The target is a DUF4031 domain-containing protein from Propionibacteriales, and the binder is an antibody Fv made of a heavy and a light variable domain. Everything below is computed, not measured: the structures are models, and each effect on binding is a prediction drawn from scoring the modelled interfaces. Residues are numbered sequentially along each chain as shown.

Target sequence: MTVYVDDYRTEARVGHLTARWSHLMADSVAELVAFAGRLGLQPAWLQDKPGGVHFDVTDPTRTEAIRLGAVPIRCRSEEWRRVVDEARQQHSGPRRPRRYPVEPG

Starting design: VH: EVKLVESGGGLVQPGGSRKLSCAASGFTFNDNGMAWVRQAPGKGPEWVAFIQRGLDIAYYADTVTGRFTISRENAKNTLYLEMSSLRSEDTAMYYCARLGSEPEIFFVFDYWGQGTSVTVSS VL: DVVMTQTPLSLPVSLGDQASISCRSSQSLLLKGEFNFLHWYLQKPGQSPKLLIYKASSRFSGVPDRFSGSGSGTDFTLKISRVEAEDLGVYFCSQALQLPYTFGGGTKLEIK

Here is the predicted structure of the unmutated complex.
Amino acid sequence: MTVYVDDYRTEARVGHLTARWSHLMADSVAELVAFAGRLGLQPAWLQDKPGGVHFDVTDPTRTEAIRLGAVPIRCRSEEWRRVVDEARQQHSGPRRPRRYPVEPG
Amino acid sequence: EVKLVESGGGLVQPGGSRKLSCAASGFTFNDNGMAWVRQAPGKGPEWVAFIQRGLDIAYYADTVTGRFTISRENAKNTLYLEMSSLRSEDTAMYYCARLGSEPEIFFVFDYWGQGTSVTVSS
Amino acid sequence: DVVMTQTPLSLPVSLGDQASISCRSSQSLLLKGEFNFLHWYLQKPGQSPKLLIYKASSRFSGVPDRFSGSGSGTDFTLKISRVEAEDLGVYFCSQALQLPYTFGGGTKLEIK
């Protein structure tokens, strides 16, 4: 049962916060939500999108996730594609062709 | 045993300031997000502020934004609430609350302190 | 904001009775069709709130099995199968799906 965080680390403004954002994903939604709770992310921030179910995390939160045992993965690596494919299968709505999780916001 | 002890309350005039403290023991303080929740006499609880574990990222209720600051000192196992520009509607019992972090107990205030009373009166 | 509405406001009982308390939210608290972010607390006289039930139906450590929670989405119920004197106080539901976290106004369980 594994939680993953990628290295997207792309600057964006979400609400009042400008930060670098990456994606927190997991083998199941239950694992993802539980791990996000340990980080203090709010349940409603869960992104349930055709590109994959994830939480958006800032660089500091990404670092804390890794300290808590999330597996860092490189964007567009073979490992990352496998993890994203699993996250896409967790989506509740109609599955659409998407290559990557969408940007925060 | 998990223990949260609030202090720093009392009587204060409108427009005044007050700093509350919450001493935590019985758990690894740095593992948990922490919150302040207040309760006016005869009313239900009202969430005031939340601070994430280890990151000092904080969120506030609209009723206190710009006037209150939540902070934590992990080395001292202490949570703080700095209150300024106090109003009569801020009169309440103020509780320190721990956000659960165990695998099945998350997004819930699993332990609360006994509270410290703040009265804003002229 | 998610509004939490409890009924009844006061629930007089005799010891040994079954009690039932309703909580309704203005928005669904169900995430991914699986997780209800609805919690129940008991505040005994002169005490702070204590967690009873989390995620609609899970009992917190040390909570007797006479307490049970049920419901999903917007409608939730707390039941006490046989009320004991230690159960008296004010019960609050709360949602933790999103900020601001919000609480119901309370239901006072009292001896008739």
């Amino acid at each position: 049962m594994t939680v993953y965080v990628d290295d997207y680390r792309t600057e964006a403004r979400v609400g009042h916060l400008t930060a670098r954002w990456s994606h927190l994903m997991a083998d199941s939604v239950a694992e993802l939500v539980a791990f996000a709770g340990r980080l203090g992310l709010q349940p409603a921030w869960l992104q349930d999108k055709p590109g994959g179910v994830h939480f958006d995390v800032t660089d500091p939160t990404r670092t804390e996730a890794i300290r808590l045992g999330a597996v860092p993965i490189r964007c567009r690596s073979e490992e990352w594609r496998r993890v994203v494919d699993e996250a896409r299968q967790q989506h509740s709505g109609p599955r659409r062709p998407r290559r990557y999780p969408v940007e925060p916001g | 045993e998990v223990k949260l002890v609030e202090s720093g309350g009392g009587l204060v005039q409108p427009g005044g300031s007050r700093k509350l403290s919450c001493a935590a023991s019985g758990f690894t303080f740095n593992d948990n997000g922490m919150a302040w929740v207040r309760q006016a006499p005869g009313k239900g609880p009202e969430w005031v502020a939340f601070i994430q574990r280890g990151l000092d990222i904080a969120y506030y209720a609209d009723t206190v934004t710009g006037r209150f600051t939540i902070s934590r000192e992990n080395a001292k196992n202490t949570l703080y609430l700095e209150m300024s520009s106090l109003r009569s509607e801020d009169t309440a019992m103020y509780y320190c609350a721990r956000l659960g972090s165990e695998p099945e107990i998350f997004f819930v205030f699993d332990y609360w302190g006994q509270g410290t009373s703040v009265t804003v009166s002229s | 904001d998610v509004v939490m509405t409890q009924t009844p406001l006061s629930l007089p009982v005799s010891l040994g009775d079954q009690a039932s308390i309703s909580c309704r939210s203005s928005q669904s608290l169900l995430l991914k069709g699986e997780f209800n972010f609805l919690h129940w607390y008991l505040q005994k006289p002169g005490q702070s709130p204590k967690l009873l039930i989390y995620k609609a139906s899970s009992r917190f450590s040390g909570v007797p099995d006479r307490f049970s929670g049920s419901g999903s989405g917007t409608d939730f119920t707390l039941k006490i199968s046989r009320v004991e004197a230690e159960d008296l106080g004010v019960y609050f539901c709360s949602q933790a799906l999103q900020l601001p976290y919000t609480f119901g106004g309370g239901t006072k369980l009292e001896i008739k």

In the starting model, the antibody sat over a mostly oily patch of the target, formed by the helix from Val29 to Leu39, the loop from Gly40 to Gln42, and the short helix around Pro43 to Trp45. Heavy Phe106 and Phe107, in CDR-H3, lay against the first helix and the loop. Light Leu31, Phe37 and Leu97 gathered around target Pro43. At the edges the chemistry was more polar: light Lys32 formed a salt bridge with target Asp48, and heavy Arg53 formed one with target Glu64 while lying uncomfortably close to target Arg38, which carries the same charge.

Each step below changed one or two residues of the best design so far. A mutation was carried forward only if the new design was predicted to bind better. Small contacts can shift between models, even far from a mutation.

## Step 1: heavy S101A + light L31E

Heavy Ser101, in CDR-H3, only grazed target Arg38. Light Leu31, in CDR-L1, packed against target Pro43 and Leu46. The first mutation removed a small polar group, and the second put a negative charge in place of an oily side chain.

The pair was predicted to diminish binding, so the starting design was kept. Glu31 still touched Leu46 and gained a salt bridge with target Arg96, but it lost Pro43. A likely reason is that a charge fits poorly among oily neighbors, though the two mutations were not separated.

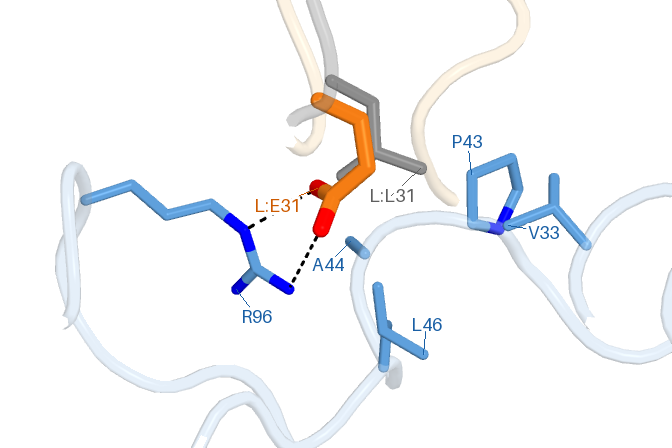
Close-up of light L31E, with the old side chain in gray, the new one in orange, and target residues Val33, Pro43, Ala44, Leu46 and Arg96 in blue. These views use one predicted model apiece and draw its polar contacts as dashes; some don't hold up in repeat predictions, and the text doesn't count them.

## Step 2: heavy R53Y

Heavy Arg53, in CDR-H2, paired with target Glu64 and packed against target Leu68, with the like charge of Arg38 nearby. Tyrosine removed the positive charge and brought an aromatic ring.

This mutation, too, was predicted to diminish binding, and it was dropped. Tyr53 formed a hydrogen bond to Arg38 and packed on both Arg38 and Leu68, so the repulsion was gone. So was the salt bridge with Glu64, and that loss may have outweighed the gains.

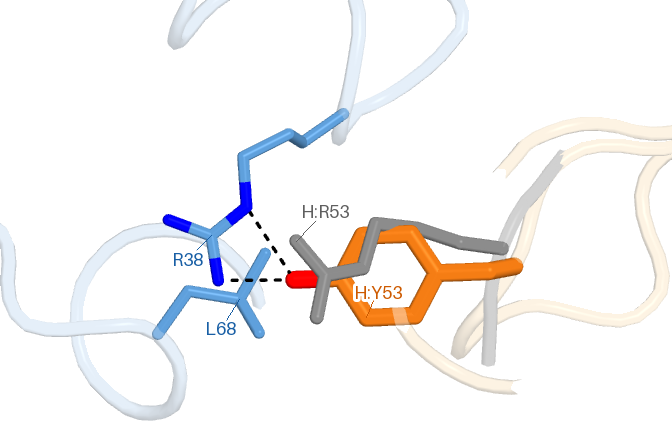
Close-up of heavy R53Y, with the old binder laid onto the new pose, showing target residues Arg38 and Leu68.

## Step 3: light A96N + light L31D

Both mutations were in the light chain. Ala96, in CDR-L3, made only slight contact with target Pro43, while Leu31 still packed on Pro43 and Leu46. Asparagine is larger and more polar than alanine, and aspartate is shorter than the glutamate of step 1 but equally charged.

The prediction was a large drop in binding, and the starting design stayed in place. The model did not settle on a trustworthy placement for this variant, so there are no new contacts to interpret. The result fits the idea that a charge at light 31 is unwelcome, but Asn96 may have contributed.

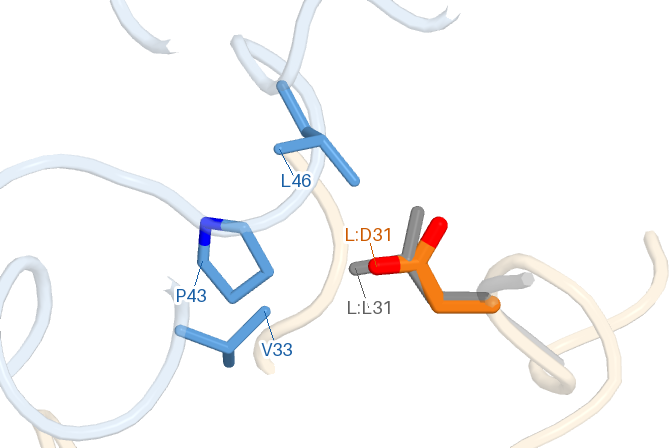
Close-up of light L31D, with the variant laid onto the earlier design's pose, showing target residues Val33, Pro43 and Leu46.

## Step 4: light L97F

Light Leu97, in CDR-L3, packed on target Pro43 and Ala44, and its backbone shared a hydrogen bond with the backbone of Ala44. Phenylalanine kept the oily character but added size and an aromatic ring.

This single mutation was predicted to boost binding, and L97F was carried forward. Phe97 touched the same two residues and kept the backbone hydrogen bond. The contact list therefore doesn't show what improved; a larger oily surface against Pro43 and Ala44 is a reasonable guess.

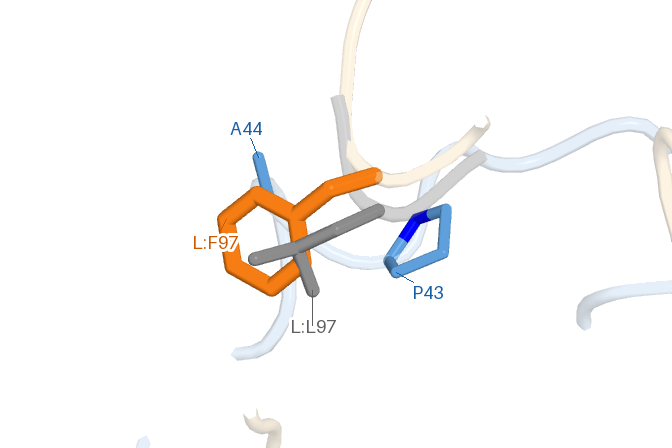
Close-up of light L97F, showing target residues Pro43 and Ala44.

## Step 5: heavy F106L + light F97L

Heavy Phe106, in CDR-H3, packed on target Gly37 in the current model. Light Phe97 was the residue just introduced, and F97L returned it to the original leucine. Both mutations replaced an aromatic ring with a smaller oily side chain.

Together they were predicted to diminish binding, so Phe stayed at both positions. Leu106 reached target Ala34 as well as Gly37, and Leu97 kept the packing and backbone hydrogen bond seen before. Undoing step 4 would be expected to cost something, but this pair cannot show how much Leu106 added.

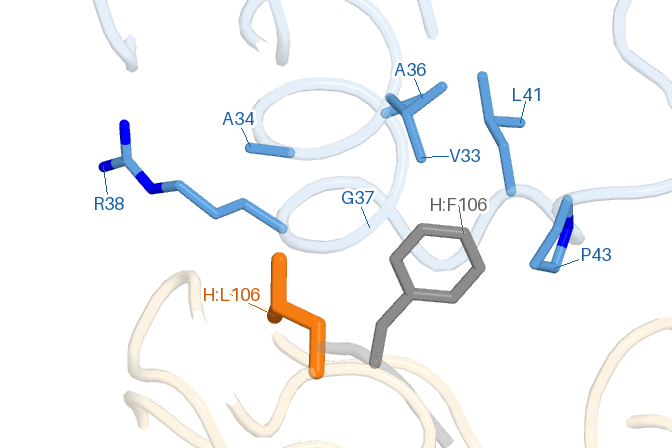
Close-up of heavy F106L, showing target residues Val33, Ala34, Ala36, Gly37, Arg38, Leu41 and Pro43.

## Step 6: light K32V + light F97I

Light Lys32, in CDR-L1, was the busiest polar residue in the interface. It had a salt bridge with target Asp48, hydrogen bonds to Ser92 and to the backbone of Gln90, and packing on Val29, Leu46 and Asp48. Valine could keep only the oily part of that role. At position 97, isoleucine replaced the aromatic ring with a branched side chain.

Binding was predicted to diminish sharply, and neither mutation was kept. Val32 packed only on Val29 and Asp48, while Ile97 kept its backbone hydrogen bond but lost its packing on Pro43 and Ala44. The loss of lysine's charge next to Asp48 is a likely contributor, alongside the change at 97.

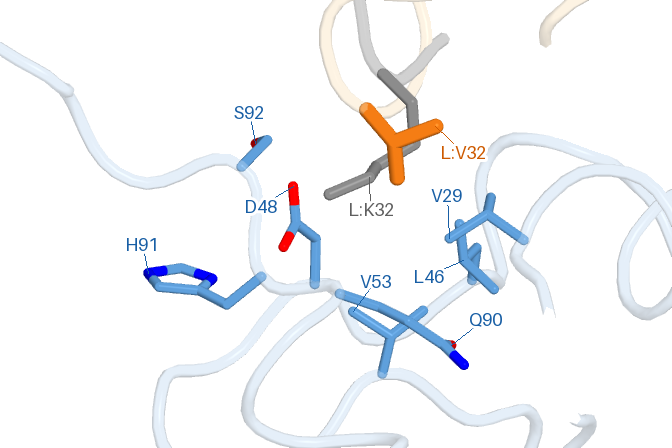
Close-up of light K32V, showing target residues Val29, Leu46, Asp48, Val53, Gln90, His91 and Ser92.

## Step 7: heavy N32H + light E34M

Neither old residue had a steady contact with the target. Heavy Asn32 sits in CDR-H1 and light Glu34 in CDR-L1. Histidine brought a ring to the first position, and methionine exchanged a negative charge for a flexible oily chain at the second.

The pair was predicted to boost binding, and both mutations joined the best design so far. His32 still had no steady contact, whereas Met34 packed on target Val29 and Ala30. An oily side chain suits those two residues better than a charged one, which may explain the gain, although His32 was never tested alone.

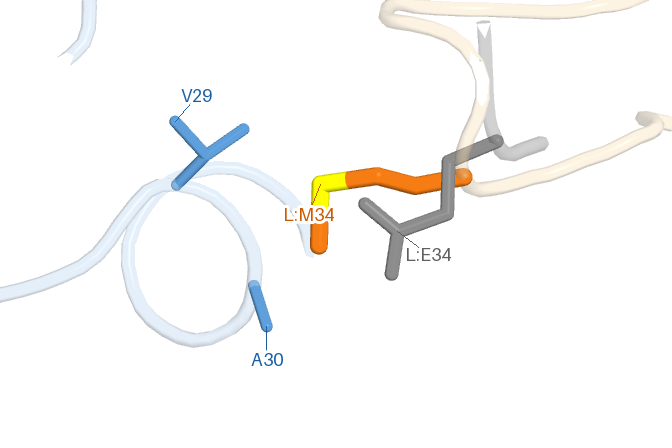
Close-up of light E34M, showing target residues Val29 and Ala30.

## Step 8: heavy R53Q + light L31F

Heavy Arg53 still held its salt bridge with target Glu64 and lay near Arg38. Light Leu31 now packed on target Val33, Pro43 and Leu46. Glutamine kept polarity at 53 without the charge, and phenylalanine enlarged the oily side chain at 31.

A large loss of binding was predicted, and the best design so far was unchanged. Gln53 made a hydrogen bond to the backbone of Arg38 and packed on that residue, while Phe31 kept all of leucine's contacts and added Val29. The lost salt bridge may have mattered, but the contacts do not account for so large a drop.

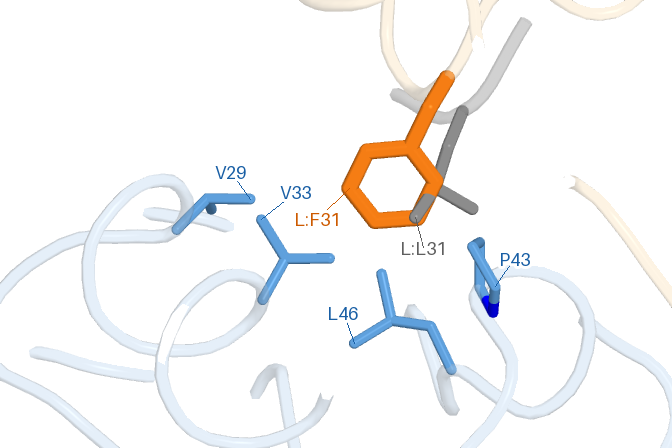
Close-up of light L31F, showing target residues Val29, Val33, Pro43 and Leu46.

## Step 9: heavy F106L + light A96V

F106L returned, this time with a different partner. Heavy Phe106 packed on target Ala34, and light Ala96 only brushed Pro43. Valine added a little oily bulk at 96.

The pair was predicted to diminish binding by a wide margin, so both old residues remained. Leu106 touched Ala34, Gly37 and Arg38, and Val96 did no more than alanine had. Nearby, heavy Phe107 lost its packing on target Leu41 and Gln42. That loss may be part of the reason, but which mutation caused it is unknown.

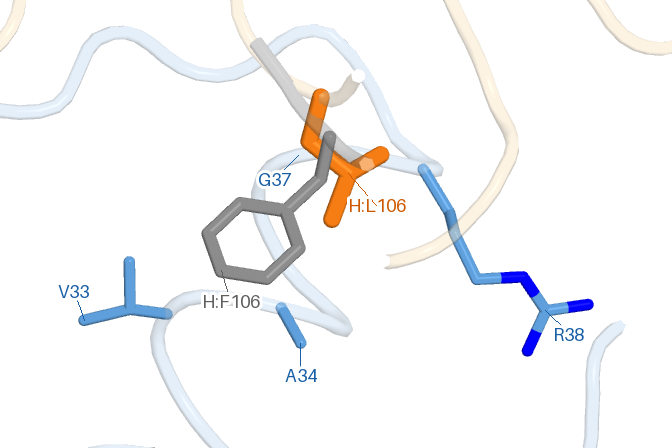
Close-up of heavy F106L, showing target residues Val33, Ala34, Gly37 and Arg38.

## Step 10: heavy Q52R + heavy R53P

These neighbors are both in CDR-H2. Gln52 had only light contact with target Leu39, Gly40, Leu41 and Thr61. Arg53 had its salt bridge with Glu64, its packing on Leu68, and its like-charged neighbor Arg38. In effect, the positive charge moved one position along the loop, and a rigid proline took its old place.

The double mutation was predicted to boost binding and was carried forward. Arg52 formed a salt bridge with target Glu103, hydrogen bonds to Thr61 and to the backbone of Leu39, and packing on Gly40. Pro53 packed on Leu39 and Gly40. The new charge pairing probably helped make up for the lost one, but the two mutations were not tested apart.

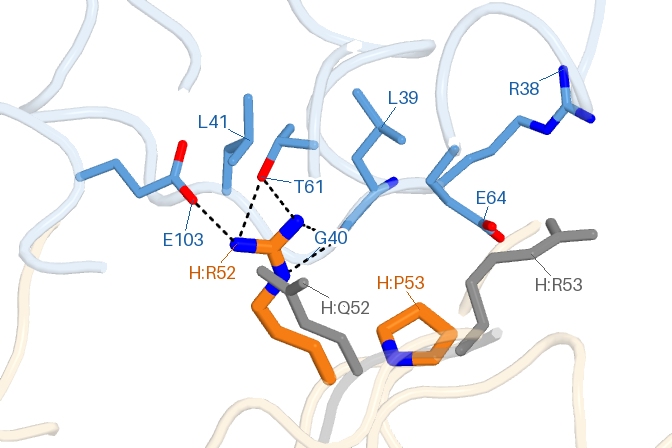
Close-up of heavy Q52R + R53P, showing target residues Arg38, Leu39, Gly40, Leu41, Thr61, Glu64 and Glu103.

## Step 11: heavy F106M

Heavy Phe106 packed on target Val33 and Ala34. Methionine is also oily, but flexible and not aromatic.

Binding was predicted to stay about the same, so Phe106 was retained. Met106 packed on Ala34 and Gly37 instead, while nearby Phe107 lost its contact with Gln42. One oily side chain seems able to stand in for another here.

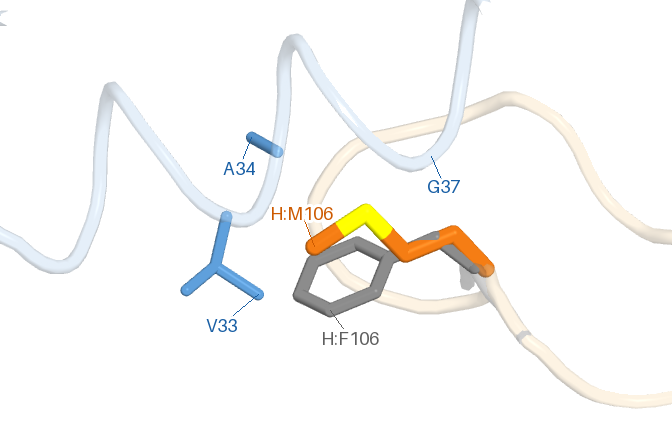
Close-up of heavy F106M, showing target residues Val33, Ala34 and Gly37.

## Step 12: heavy S101D

Heavy Ser101 still made only a glancing contact with target Arg38. Aspartate placed a negative charge in the neighborhood of that positive one.

The mutation was predicted to leave binding essentially unchanged, and serine stayed. Asp101 had no steady contact with the target, which fits the flat result. Nearby Phe106 shifted from Val33 toward Gly37 and Arg38.

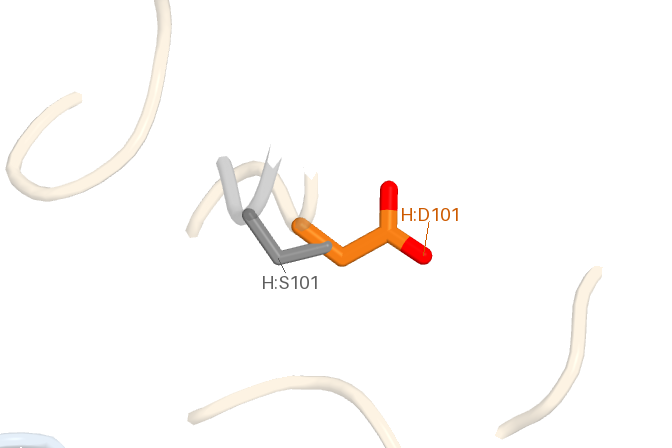
Close-up of heavy S101D, with no target residue close enough to be drawn.

## Step 13: heavy F50W + heavy Y59L

Both residues belong to CDR-H2. Phe50 lightly touched target Gly40 and Gln42, and Tyr59 packed on target Trp45 and Pro104. Tryptophan enlarged one aromatic side chain, while leucine removed the other's ring.

Binding was predicted to diminish, and the pair was set aside. Trp50 made the same slight contacts as Phe50. Leu59 kept Pro104 but lost Trp45, which may have cost useful aromatic packing. Other contacts also disappeared, including that of heavy Leu55 with target Pro60, so the blame cannot be assigned firmly.

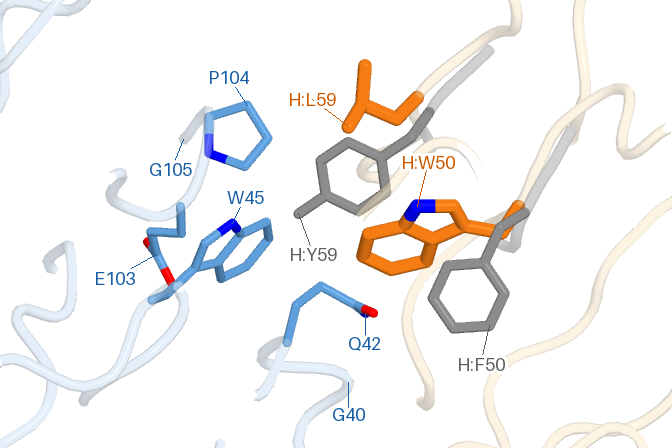
Close-up of heavy F50W + Y59L, showing target residues Gly40, Gln42, Trp45, Glu103, Pro104 and Gly105.

## Step 14: heavy F107N

Heavy Phe107, in CDR-H3, packed on five target residues: Val33, Gly37, Leu41, Gln42 and Pro43. Asparagine is much smaller, and polar.

Despite that contrast, no real change in binding was predicted, and Phe107 was kept. Asn107 retained Pro43 and made a hydrogen bond to the backbone of Leu41. Elsewhere, heavy Asp31 gained a salt bridge with target Arg67, and the backbone of heavy Asn30 gained a hydrogen bond to the same residue. These polar gains may have offset the lost packing.

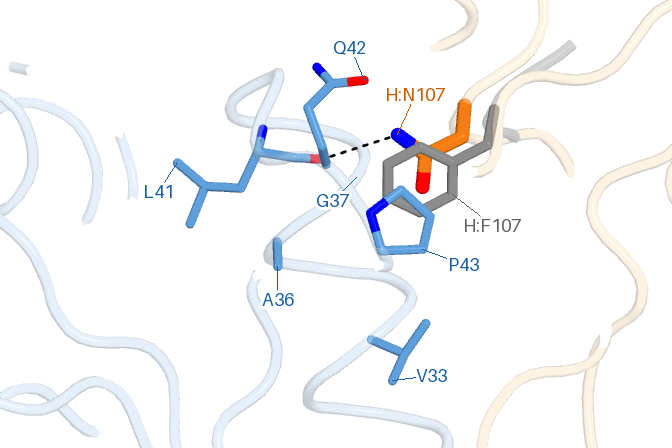
Close-up of heavy F107N, showing target residues Val33, Ala36, Gly37, Leu41, Gln42 and Pro43.

## Step 15: heavy P53R + heavy S101D

P53R restored the original arginine, but now beside Arg52. Pro53 had packed on target Leu39 and Gly40, and Ser101 had grazed Arg38.

The predicted binding held level, so the best design so far kept Pro53 and Ser101. Arg53 packed on Leu68 and again lay near the like charge of Arg38, while Asp101 formed a salt bridge with Arg38. That attraction may have balanced the repulsion. The result also hints that proline was not essential to the gain in step 10.

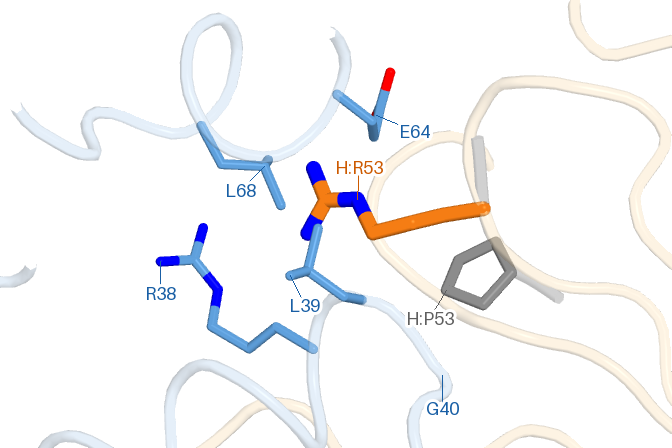
Close-up of heavy P53R, showing target residues Arg38, Leu39, Gly40, Glu64 and Leu68.

## Step 16: heavy S101D + heavy F107N

This step joined two mutations already seen singly. Ser101 touched Arg38 only slightly, and Phe107 had its broad packing from Val33 to Pro43.

Together they were predicted to make little difference, and neither was adopted. Asp101 touched Arg38 no more firmly than serine had. Asn107 again packed on Pro43 and bonded to the backbone of Leu41, and the same two contacts with Arg67 appeared. As in step 14, new polar contacts may have made up for the lost oily ones.

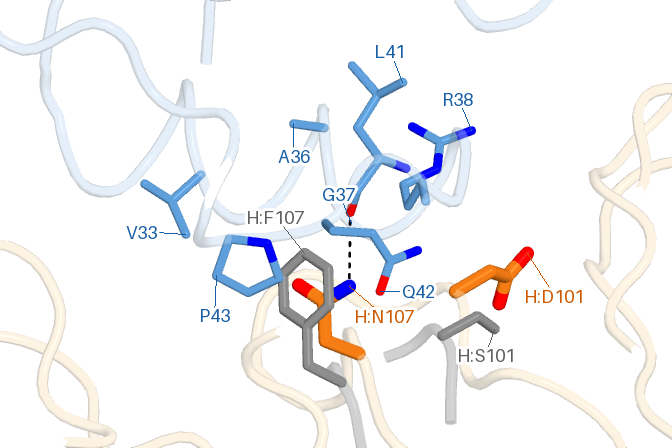
Close-up of heavy S101D + F107N, showing target residues Val33, Ala36, Gly37, Arg38, Leu41, Gln42 and Pro43.

## Step 17: heavy I57Q + light L99N

Heavy Ile57, in CDR-H2, packed on target Gly105, and light Leu99, in CDR-L3, packed on target Gln42. Both mutations exchanged an oily side chain for a polar one.

The pair was predicted to diminish binding, leaving the best design so far as it stood. Gln57 lost Gly105 and only skimmed Thr61. Asn99 still packed on Gln42 and gained a hydrogen bond to it through its own backbone. Tyr59 also lost Trp45, and Arg52 lost its packing on Gly40; this weakened CDR-H2 contact may explain the result.

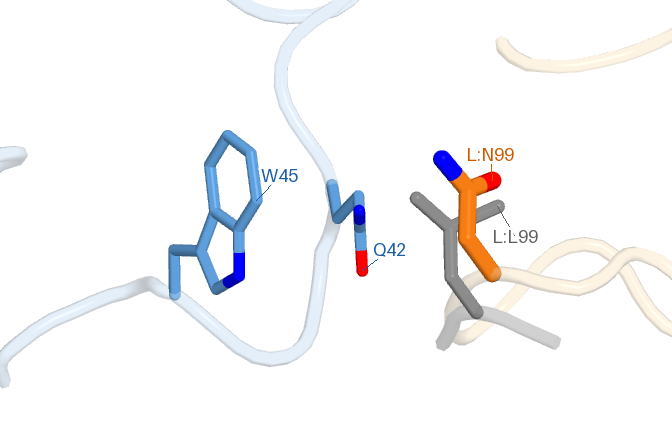
Close-up of light L99N, showing target residues Gln42 and Trp45.

## The final design and what this target wants

The overall best was the design from step 10, carrying heavy N32H, Q52R and R53P with light E34M and L97F. It was predicted to bind far better than the starting design.

Final design: VH: EVKLVESGGGLVQPGGSRKLSCAASGFTFNDHGMAWVRQAPGKGPEWVAFIRPGLDIAYYADTVTGRFTISRENAKNTLYLEMSSLRSEDTAMYYCARLGSEPEIFFVFDYWGQGTSVTVSS VL: DVVMTQTPLSLPVSLGDQASISCRSSQSLLLKGMFNFLHWYLQKPGQSPKLLIYKASSRFSGVPDRFSGSGSGTDFTLKISRVEAEDLGVYFCSQAFQLPYTFGGGTKLEIK

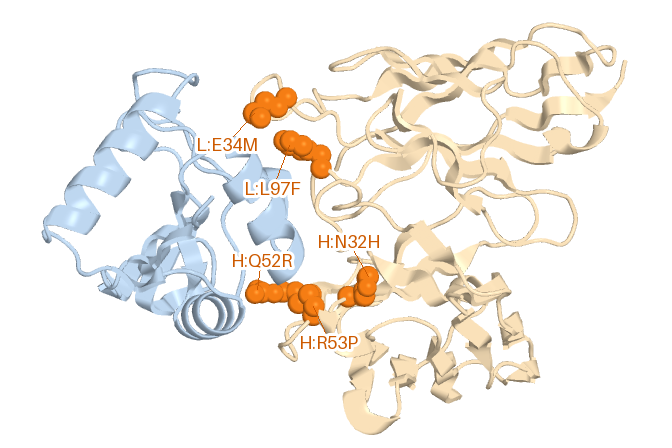
The whole final complex, with the target in pale blue, the binder in pale orange, and the side chains that differ from the start shown as orange spheres.

The predictions favor an oily center with well-placed charges at its edge. Around target Pro43 and Ala44, light 97 is the clearest case: phenylalanine beat leucine when tested alone. Light 31 seems best left as leucine, since glutamate, aspartate and phenylalanine all appeared in losing pairs, though none was tested alone. At light 34, oily methionine is favored over glutamate beside Val29 and Ala30, with some doubt because His32 arrived with it.

For the charges, light Lys32 appears worth keeping opposite Asp48, and heavy Arg52 is favored near Glu103. Heavy 53 depends on its surroundings: tyrosine hurt in the starting design, but once Arg52 was present, proline and arginine looked about equal, the latter tested alongside S101D.

CDR-H3 was more tolerant. Methionine matched phenylalanine at heavy 106, while leucine appeared only in losing pairs. Asparagine was accepted at 107, and aspartate at 101 brought no gain. In CDR-H2, keeping Tyr59 against Trp45 and Ile57 against Gly105 is the cautious choice, although their replacements were tested only in pairs. The main things to avoid are charges amid the oily patch at light 31 and the loss of Lys32, with the reminder that these lessons, too, rest on predictions and on mutations that often came together.